Side-chain replacements in a minibinder against a LuxR family regulator

The target was a LuxR family transcriptional regulator from Escherichia alba.

Target sequence: MLNSEANTVCCFGCENKCTYSNWLTCRRRLSESQSQSPTTYCIWPATNTWLYLGVSTLIEKLSLHELRTVESKPVVFIDFSINNFEYFISDSWLWDFKDSTVIFITDSSMAPFANYWFDQMRTLEISGGIIYAEDTISQIIRKLISISSGNIIYPKNDMQRITINEFAILRLLYRGVSPKRMATFCQTSVNAIYANKSKIEKKFKCPIKRLPRAGML

Starting binder sequence: MSDIEVVLETDDKRVEVEKGKDNKLKLTVTLEPDAEPTKEQKREIFSYLLEKYPDYSPLGARPPTIIRR

Predicted structure:
């Protein structure tokens, strides 16, 4: 049960939280029966009910209550906020959503990390887009409509992002691996490890030690 | 400093909105120990924000600041 909470989504229109697998099954049944259920999208991780209700309110008020893609894929909103940081340090979480249209909603501090994961999303050929903390309501609406039409909303080319090498180092730093062992694993010098740590901390605008932690596994 | 607007106030709940920099809205929710805003109160707050602040982003990925008393 504790491990299944990592896969829990907030279902729009269903007042209960579900596993992602159960949500996909429920959505498929509703699509086949043509039921008028508002459960065509969800948000993950399921840690912020205010974001869930904000997204729900936006979709309902603007008559977007049925987000559809060209392929009729379900839509998953990813809460890319700093408080959820630990969910994204895994190197495999994104694959769980390979059958969905994936839309990132990031805060300011997580934007470089979300941009890294967006690049991975595209490498995996997962469709979707990214919504930034500074996007206005009008910009969010245009992005959602464009994604619904089958387009992909990319980060701008000049935006900062965590690099693939920086992510590998970030994972080791987060797990408490010593700089000497990191240098050995990465086949580089200790000085290079510290230089990469500094680059990562500049992009997050905080020390790695202050990134949220849920616990050790 | 931006002006702070109270968008909900009851005996046990208070929700304030502040216009931030870079088109952001900041919500602060002050609650008595056992209080939570209802689903309907949250929906009414967001409906208001969507209409009054179309040039701001109320859907930033950060949750409201929660102050529990």
């Amino acid at each position: 049960m504790l491990n299944s909470e990592a896969n829990t989504v907030c279902c729009f229109g269903c007042e209960n939280k579900c596993t992602y697998s159960n949500w996909l099954t429920c959505r498929r049944r509703l699509s086949e029966s043509q039921s008028q259920s508002p459960t065509t999208y969800c948000i993950w991780p399921a840690t912020n009910t205010w974001l869930y209700l904000g997204v729900s309110t936006l979709i309902e008020k603007l008559s977007l209550h049925e987000l559809r893609t060209v392929e009729s894929k379900p839509v998953v909103f990813i809460d890319f906020s700093i408080n959820n940081f630990e969910y994204f340090i895994s190197d495999s979480w994104l694959w769980d959503f390979k059958d969905s249209t994936v839309i990132f909603i990031t805060d300011s501090s997580m934007a470089p990390f979300a941009n890294y994961w967006f690049d991975q999303m595209r490498t995996l050929e997962i469709s979707g887009g990214i919504i930034y903390a500074e996007d206005t309501i009008s910009q969010i609406i245009r992005k959602l409509i464009s994604i619904s039409s089958g387009n992909i909303i990319y980060p701008k080319n000049d935006m900062q992002r965590i690099t693939i090498n920086e992510f590998a180092i970030l994972r080791l730093l987060y797990r408490g691996v010593s700089p000497k062992r990191m240098a050995t694993f990465c086949q580089t010098s200790v000085n290079a490890i510290y230089a990469n740590k500094s680059k990562i901390e500049k992009k997050f605008k905080c020390p790695i030690k202050r990134l949220p932690r849920a616990g050790m596994l | 400093m931006s002006d702070i607007e109270v968008v909900l106030e009851t005996d046990d709940k208070r929700v304030e909105v502040e216009k931030g920099k870079d088109n952001k809205l900041k919500l602060t929710v002050t609650l008595e120990p056992d209080a939570e805003p209802t689903k309907e109160q949250k929906r009414e707050i967001f409906s208001y924000l969507l209409e009054k602040y179309p040039d701001y982003s109320p859907l930033g990925a950060r949750p409201p600041t929660i102050i529990r008393r």

All structures and binding effects described here were computational predictions, not experimental measurements.

The first design, Arg43Asn, replaced a residue in the binder's first helix that formed a salt bridge with target Glu60. It was predicted to be the weaker binder. No reliable pose emerged, so blaming the shorter, uncharged side chain was only an inference.

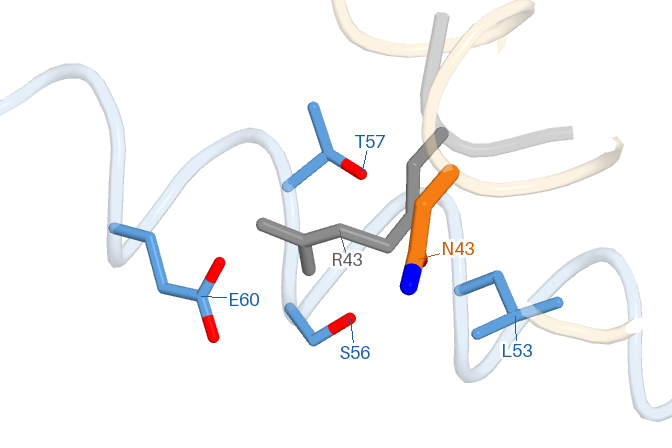
Arg43Asn near target Leu53, Ser56, Thr57 and Glu60, with the old side chain gray, the new one orange and target residues blue. Throughout, dashed lines are the polar contacts of just the one model drawn; only those that persist from model to model count as bonds in the text.

Arg43Tyr replaced the same arginine and came with Gly60Met, at a second-helix position lacking steady target contact. In silico, the pair left affinity about the same. Tyr43 lay against target Thr57, while Met60 grazed Asn48, Leu51, Ile105 and Ile140. New packing may have offset the loss of the Glu60 bridge and of another between binder Lys39 and target Glu15.

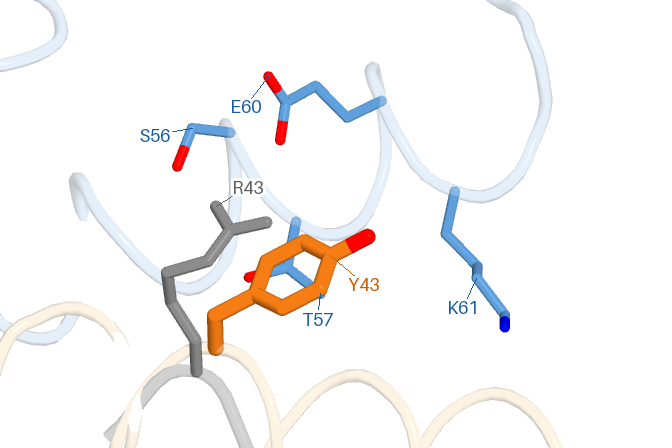
Arg43Tyr near target Ser56, Thr57, Glu60 and Lys61.

Pro37Val changed a binder loop residue that rested on target Trp50. The replacement boosted predicted binding, and this variant became the working design. Valine touched the same tryptophan, so the contacts did not explain the gain, although a branched hydrocarbon may have fitted the ring better.

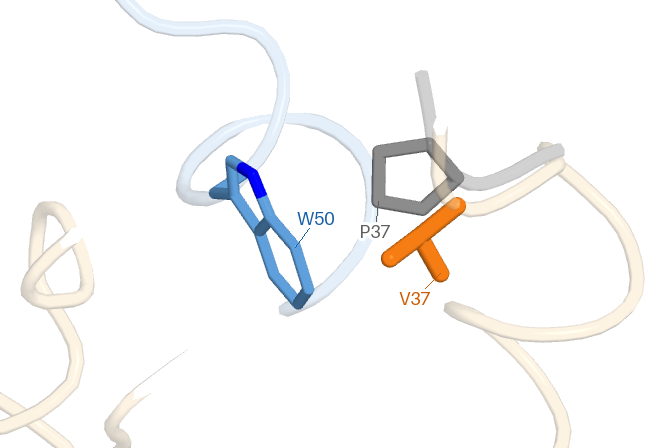
Pro37Val beside target Trp50.

Tyr56Ser altered a binder loop residue whose backbone hydrogen-bonded to that of target Ile137. The variant was computed to bind more weakly than the working design. That bond survived, but binder Pro54 lost its bonds to target Ser138, and binder Phe46 left target Leu53. A side chain this short perhaps supported the loop poorly.

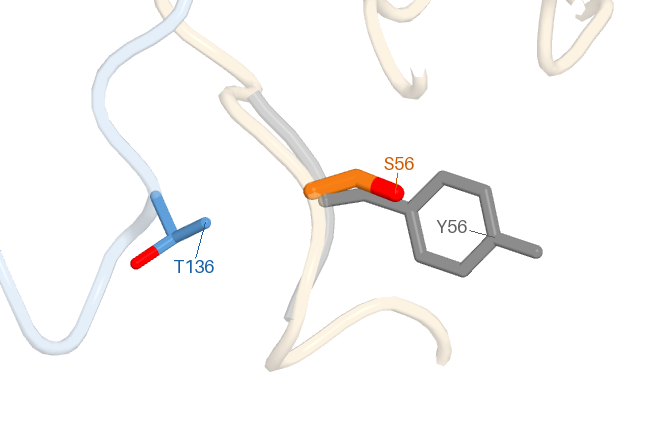
Tyr56Ser beside target Thr136.

In the same loop, Pro54Asn replaced the proline whose backbone bonded to target Ser138. In silico, affinity fell. Asparagine still hydrogen-bonded to Ser138, but the backbone pairing disappeared, and binder Leu59 and Arg62 lost their packing on target Ile105 and Leu51, respectively. Proline's rigid ring probably helped set the loop's shape.

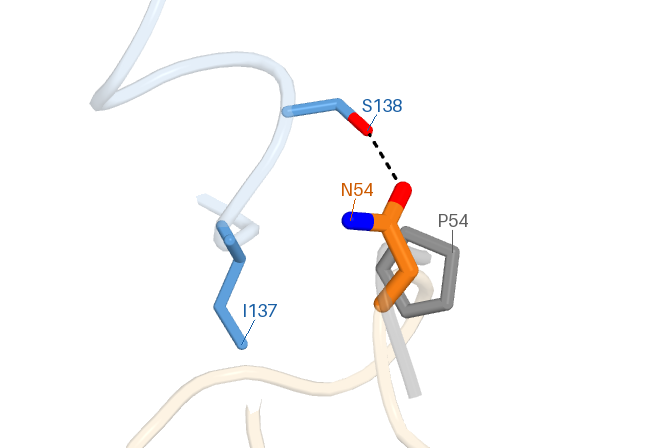
Pro54Asn near target Ile137 and Ser138.

Val29Phe enlarged a residue on the binder's third strand that touched target Trp50. It reduced predicted binding. The complex could not be modelled with confidence, leaving crowding by the larger ring as a possible but unconfirmed cause.

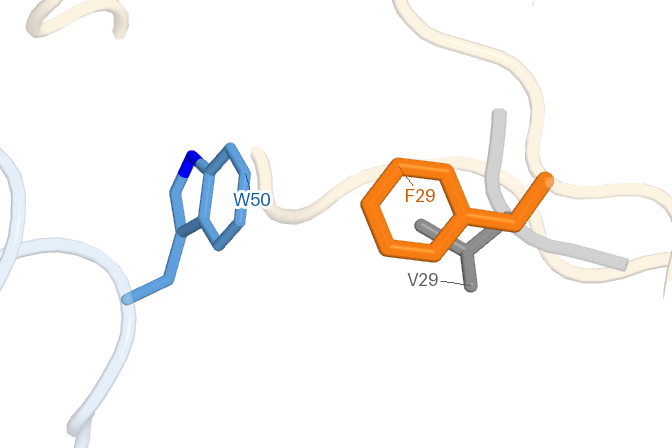
Val29Phe beside target Trp50.

Lys39Arg exchanged a first-helix residue that formed a salt bridge with target Glu15 and lay against Leu53. This design was the weaker predicted binder. Arginine preserved those interactions, but binder Phe46 lost touch with Leu53, suggesting that the broader charged group disturbed nearby packing.

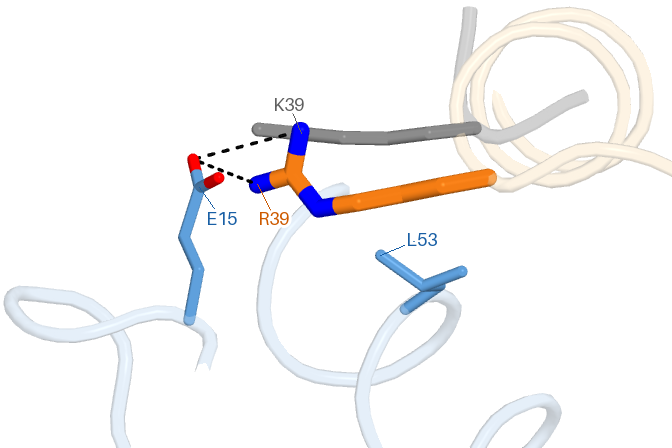
Lys39Arg near target Glu15 and Leu53.

Lys24Arg made the same exchange on the binder's third strand, where lysine only brushed target Ser108, Ala133 and Glu134. Computed affinity dropped. The pose was too uncertain to show why.

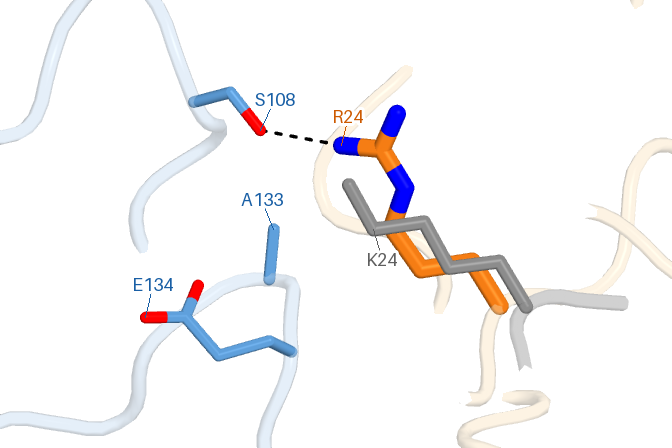
Lys24Arg near target Ser108, Ala133 and Glu134.

Phe46Met replaced a ring in the binder's first helix that covered target Trp50, Leu53, Gly54 and Thr57. In the model, it reduced binding. Methionine no longer reached Thr57, and despite new packing by binder Ile45 and Leu59, the loop's backbone bonds to target Ile137 and Ser138 vanished. Because glycine has no side chain, the target helix around Gly54 probably suited a broad, flat ring better than a flexible chain.

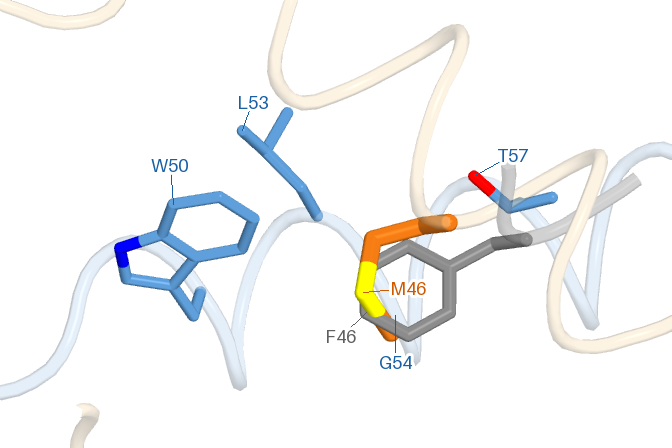
Phe46Met near target Trp50, Leu53, Gly54 and Thr57.

The next design combined Pro54Asp and Leu59Ala. The proline had bonded to target Ser138, and the leucine, in the second helix, had packed against target Ile105 and Ala133. The variant was expected to bind more weakly. Asp54 merely grazed target Ile137, Ala59 scarcely reached Leu51 and Ile105, and binder Tyr56 and Ser57 lost hydrogen bonds to the target backbone. A looser loop, lost hydrophobic bulk or both could have been responsible.

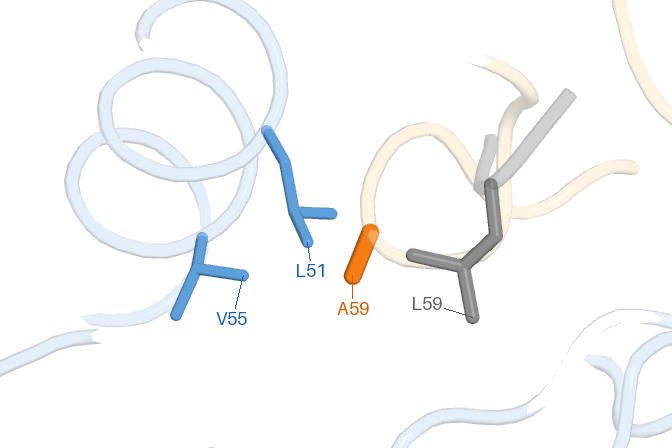
Leu59Ala near target Leu51 and Val55, with the old binder laid onto the new pose.

Leu50Ile changed a first-helix residue nestled among target Thr57, Leu58, Lys61 and Ile137. In silico, affinity rose greatly, and the replacement joined Val37 in the working design. Isoleucine kept the same partners, while binder Glu51 gained packing against target Lys61. Branching closer to the backbone may have filled this largely nonpolar site more snugly, though the contacts alone did not explain so large a gain.

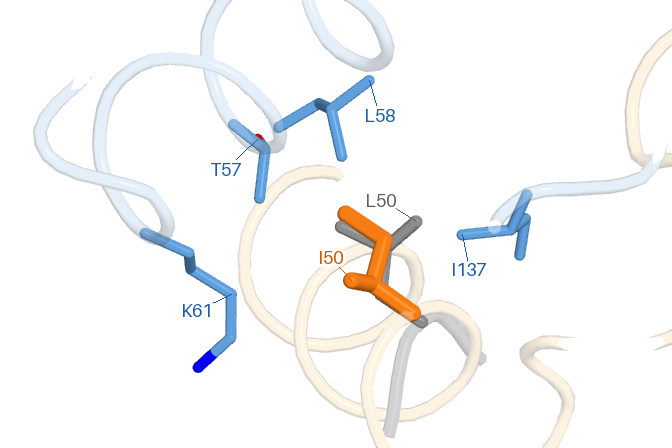
Leu50Ile among target Thr57, Leu58, Lys61 and Ile137.

Arg43Lys was paired with Pro63Phe. The arginine now touched target Leu53 as well as bridging to Glu60, and the loop proline lightly brushed target Asn48 and Asn83. Together they boosted predicted binding, and both entered the working design. Lysine retained arginine's interactions, and Phe63 settled against target Ser81. Binder Arg62 lost contact with target Ile105 but gained a backbone hydrogen bond to Asn48. The added aromatic surface may have helped, but neither replacement was tested alone.

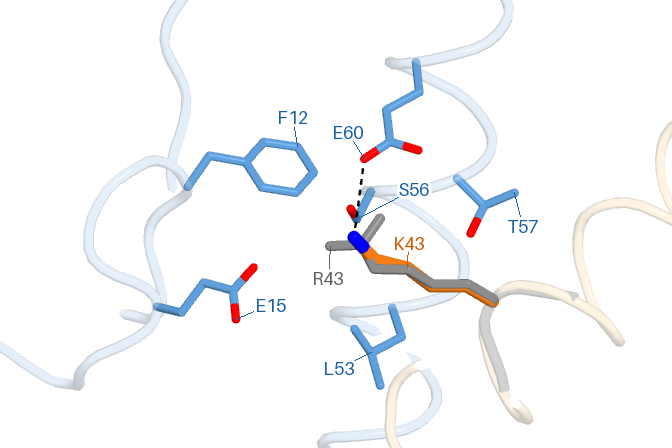
Arg43Lys near target Phe12, Glu15, Leu53, Ser56, Thr57 and Glu60.

Lys42Met removed the charge from a first-helix residue lying against target Trp50 and Leu53. The variant was predicted to be neither stronger nor weaker. Methionine kept both partners, suggesting that a long, slender chain mattered more here than charge.

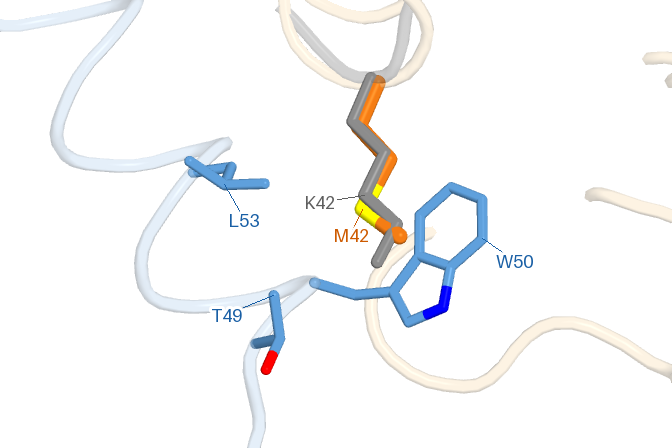
Lys42Met near target Thr49, Trp50 and Leu53.

Tyr56Lys returned to the binder loop residue that paired its backbone with target Ile137. Computed affinity was essentially unchanged, and the bond remained. Taken with the serine result, this suggested that the position benefited from a long side chain but did not need a ring.

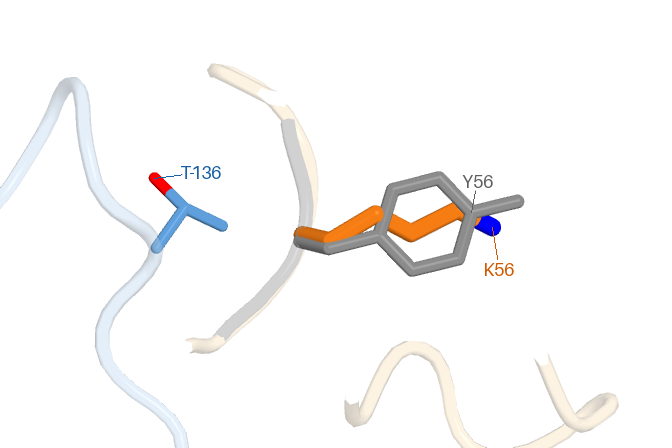
Tyr56Lys beside target Thr136.

Gly20Glu added a charge on the binder's second strand, where glycine had no lasting target contact. It did not appreciably alter predicted binding. Glutamate also stayed clear of the target, which probably explained the tolerance.

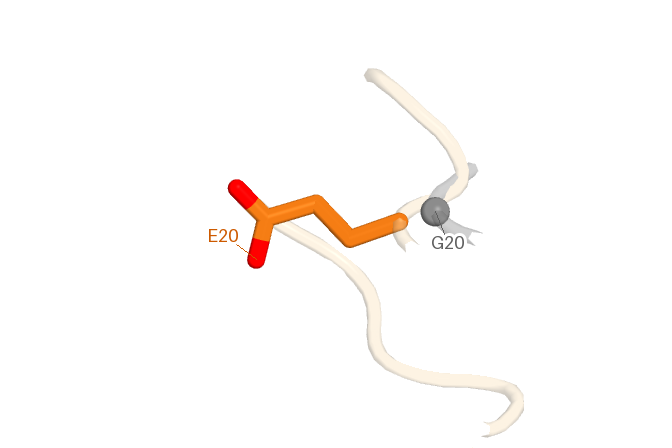
Gly20Glu, with no target residue close enough to be drawn.

Lys42Phe and Pro64Val together replaced the lysine on target Trp50 and Leu53 and a loop proline that also touched Trp50. This design was by far the weaker predicted binder. Phe42 kept lysine's partners and reached target Gly54, but Val64 made no steady contact, and binder Leu27, Val29 and Val37 all lost Trp50. Either the bulky ring or the missing proline could have disrupted the cluster around the tryptophan.

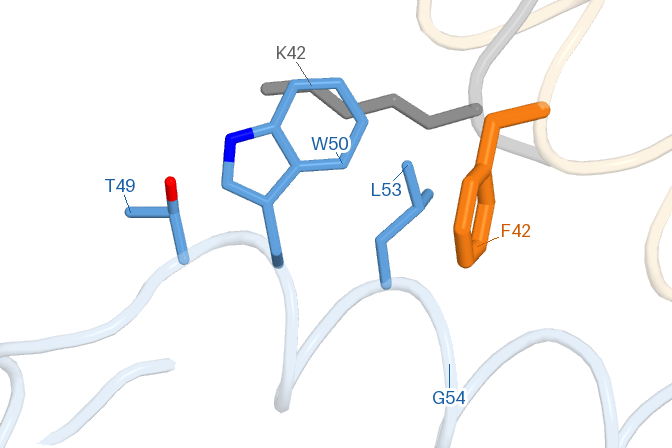
Lys42Phe near target Thr49, Trp50, Leu53 and Gly54.

Ile50Ser and Leu59Phe changed the isoleucine among target Thr57, Leu58, Lys61 and Ile137, and the leucine against target Ile105, Ala133 and Ile140. In silico, the pair lowered affinity. Ser50 retained only Ile137, Phe59 traded Ile105 and Ile140 for Asp107, and binder Ser47 lost a hydrogen bond to target Lys61. Both positions gave up hydrophobic packing, so either may have contributed.

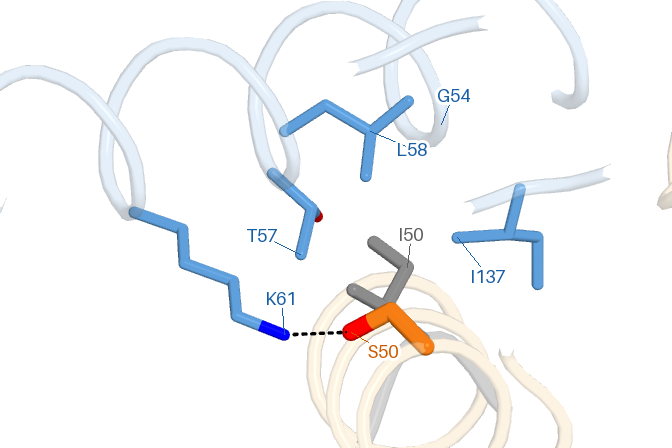
Ile50Ser near target Gly54, Thr57, Leu58, Lys61 and Ile137.

The best design carried Pro37Val, Arg43Lys, Leu50Ile and Pro63Phe. It was predicted to bind far better than the starting binder, with a confidently modelled interface.

Final binder sequence: MSDIEVVLETDDKRVEVEKGKDNKLKLTVTLEPDAEVTKEQKKEIFSYLIEKYPDYSPLGARFPTIIRR

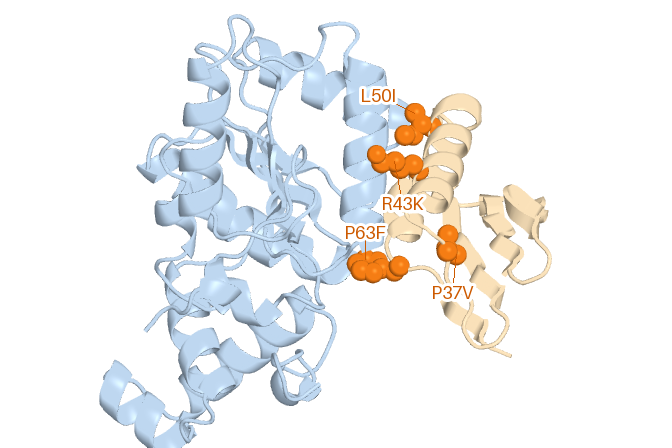
The final complex, with the target pale blue, the binder pale orange and side chains that differ from the start as orange spheres.

The predictions favored a binder that fitted closely along the target helix running from Trp50 to Lys61. Binder Leu27, Val29, Val37 and Pro64 surrounded Trp50 with modest nonpolar side chains, joined by a slender lysine or methionine at 42. Position 46 favored an aromatic ring over target Gly54, and position 50 favored isoleucine against target Leu58 and Ile137. Binder Lys39 and Lys43 supplied positive charges for target Glu15 and Glu60, although one design lost both bridges without a net predicted cost.

Beside this helix, the predictions favored proline at binder position 54 and a long side chain at 56, preserving backbone bonds to target Ile137 and Ser138. The best design also kept Leu59 against target Ile105 and Ile140, and placed Phe63 on target Ser81. The changes to avoid were a large ring at 29, arginine at 24 or 39, methionine at 46, short side chains at 43 or 56, and loss of Pro54. Phenylalanine at 42, valine at 64, serine at 50, and alanine or phenylalanine at 59 were also suspect, but were tested only in pairs.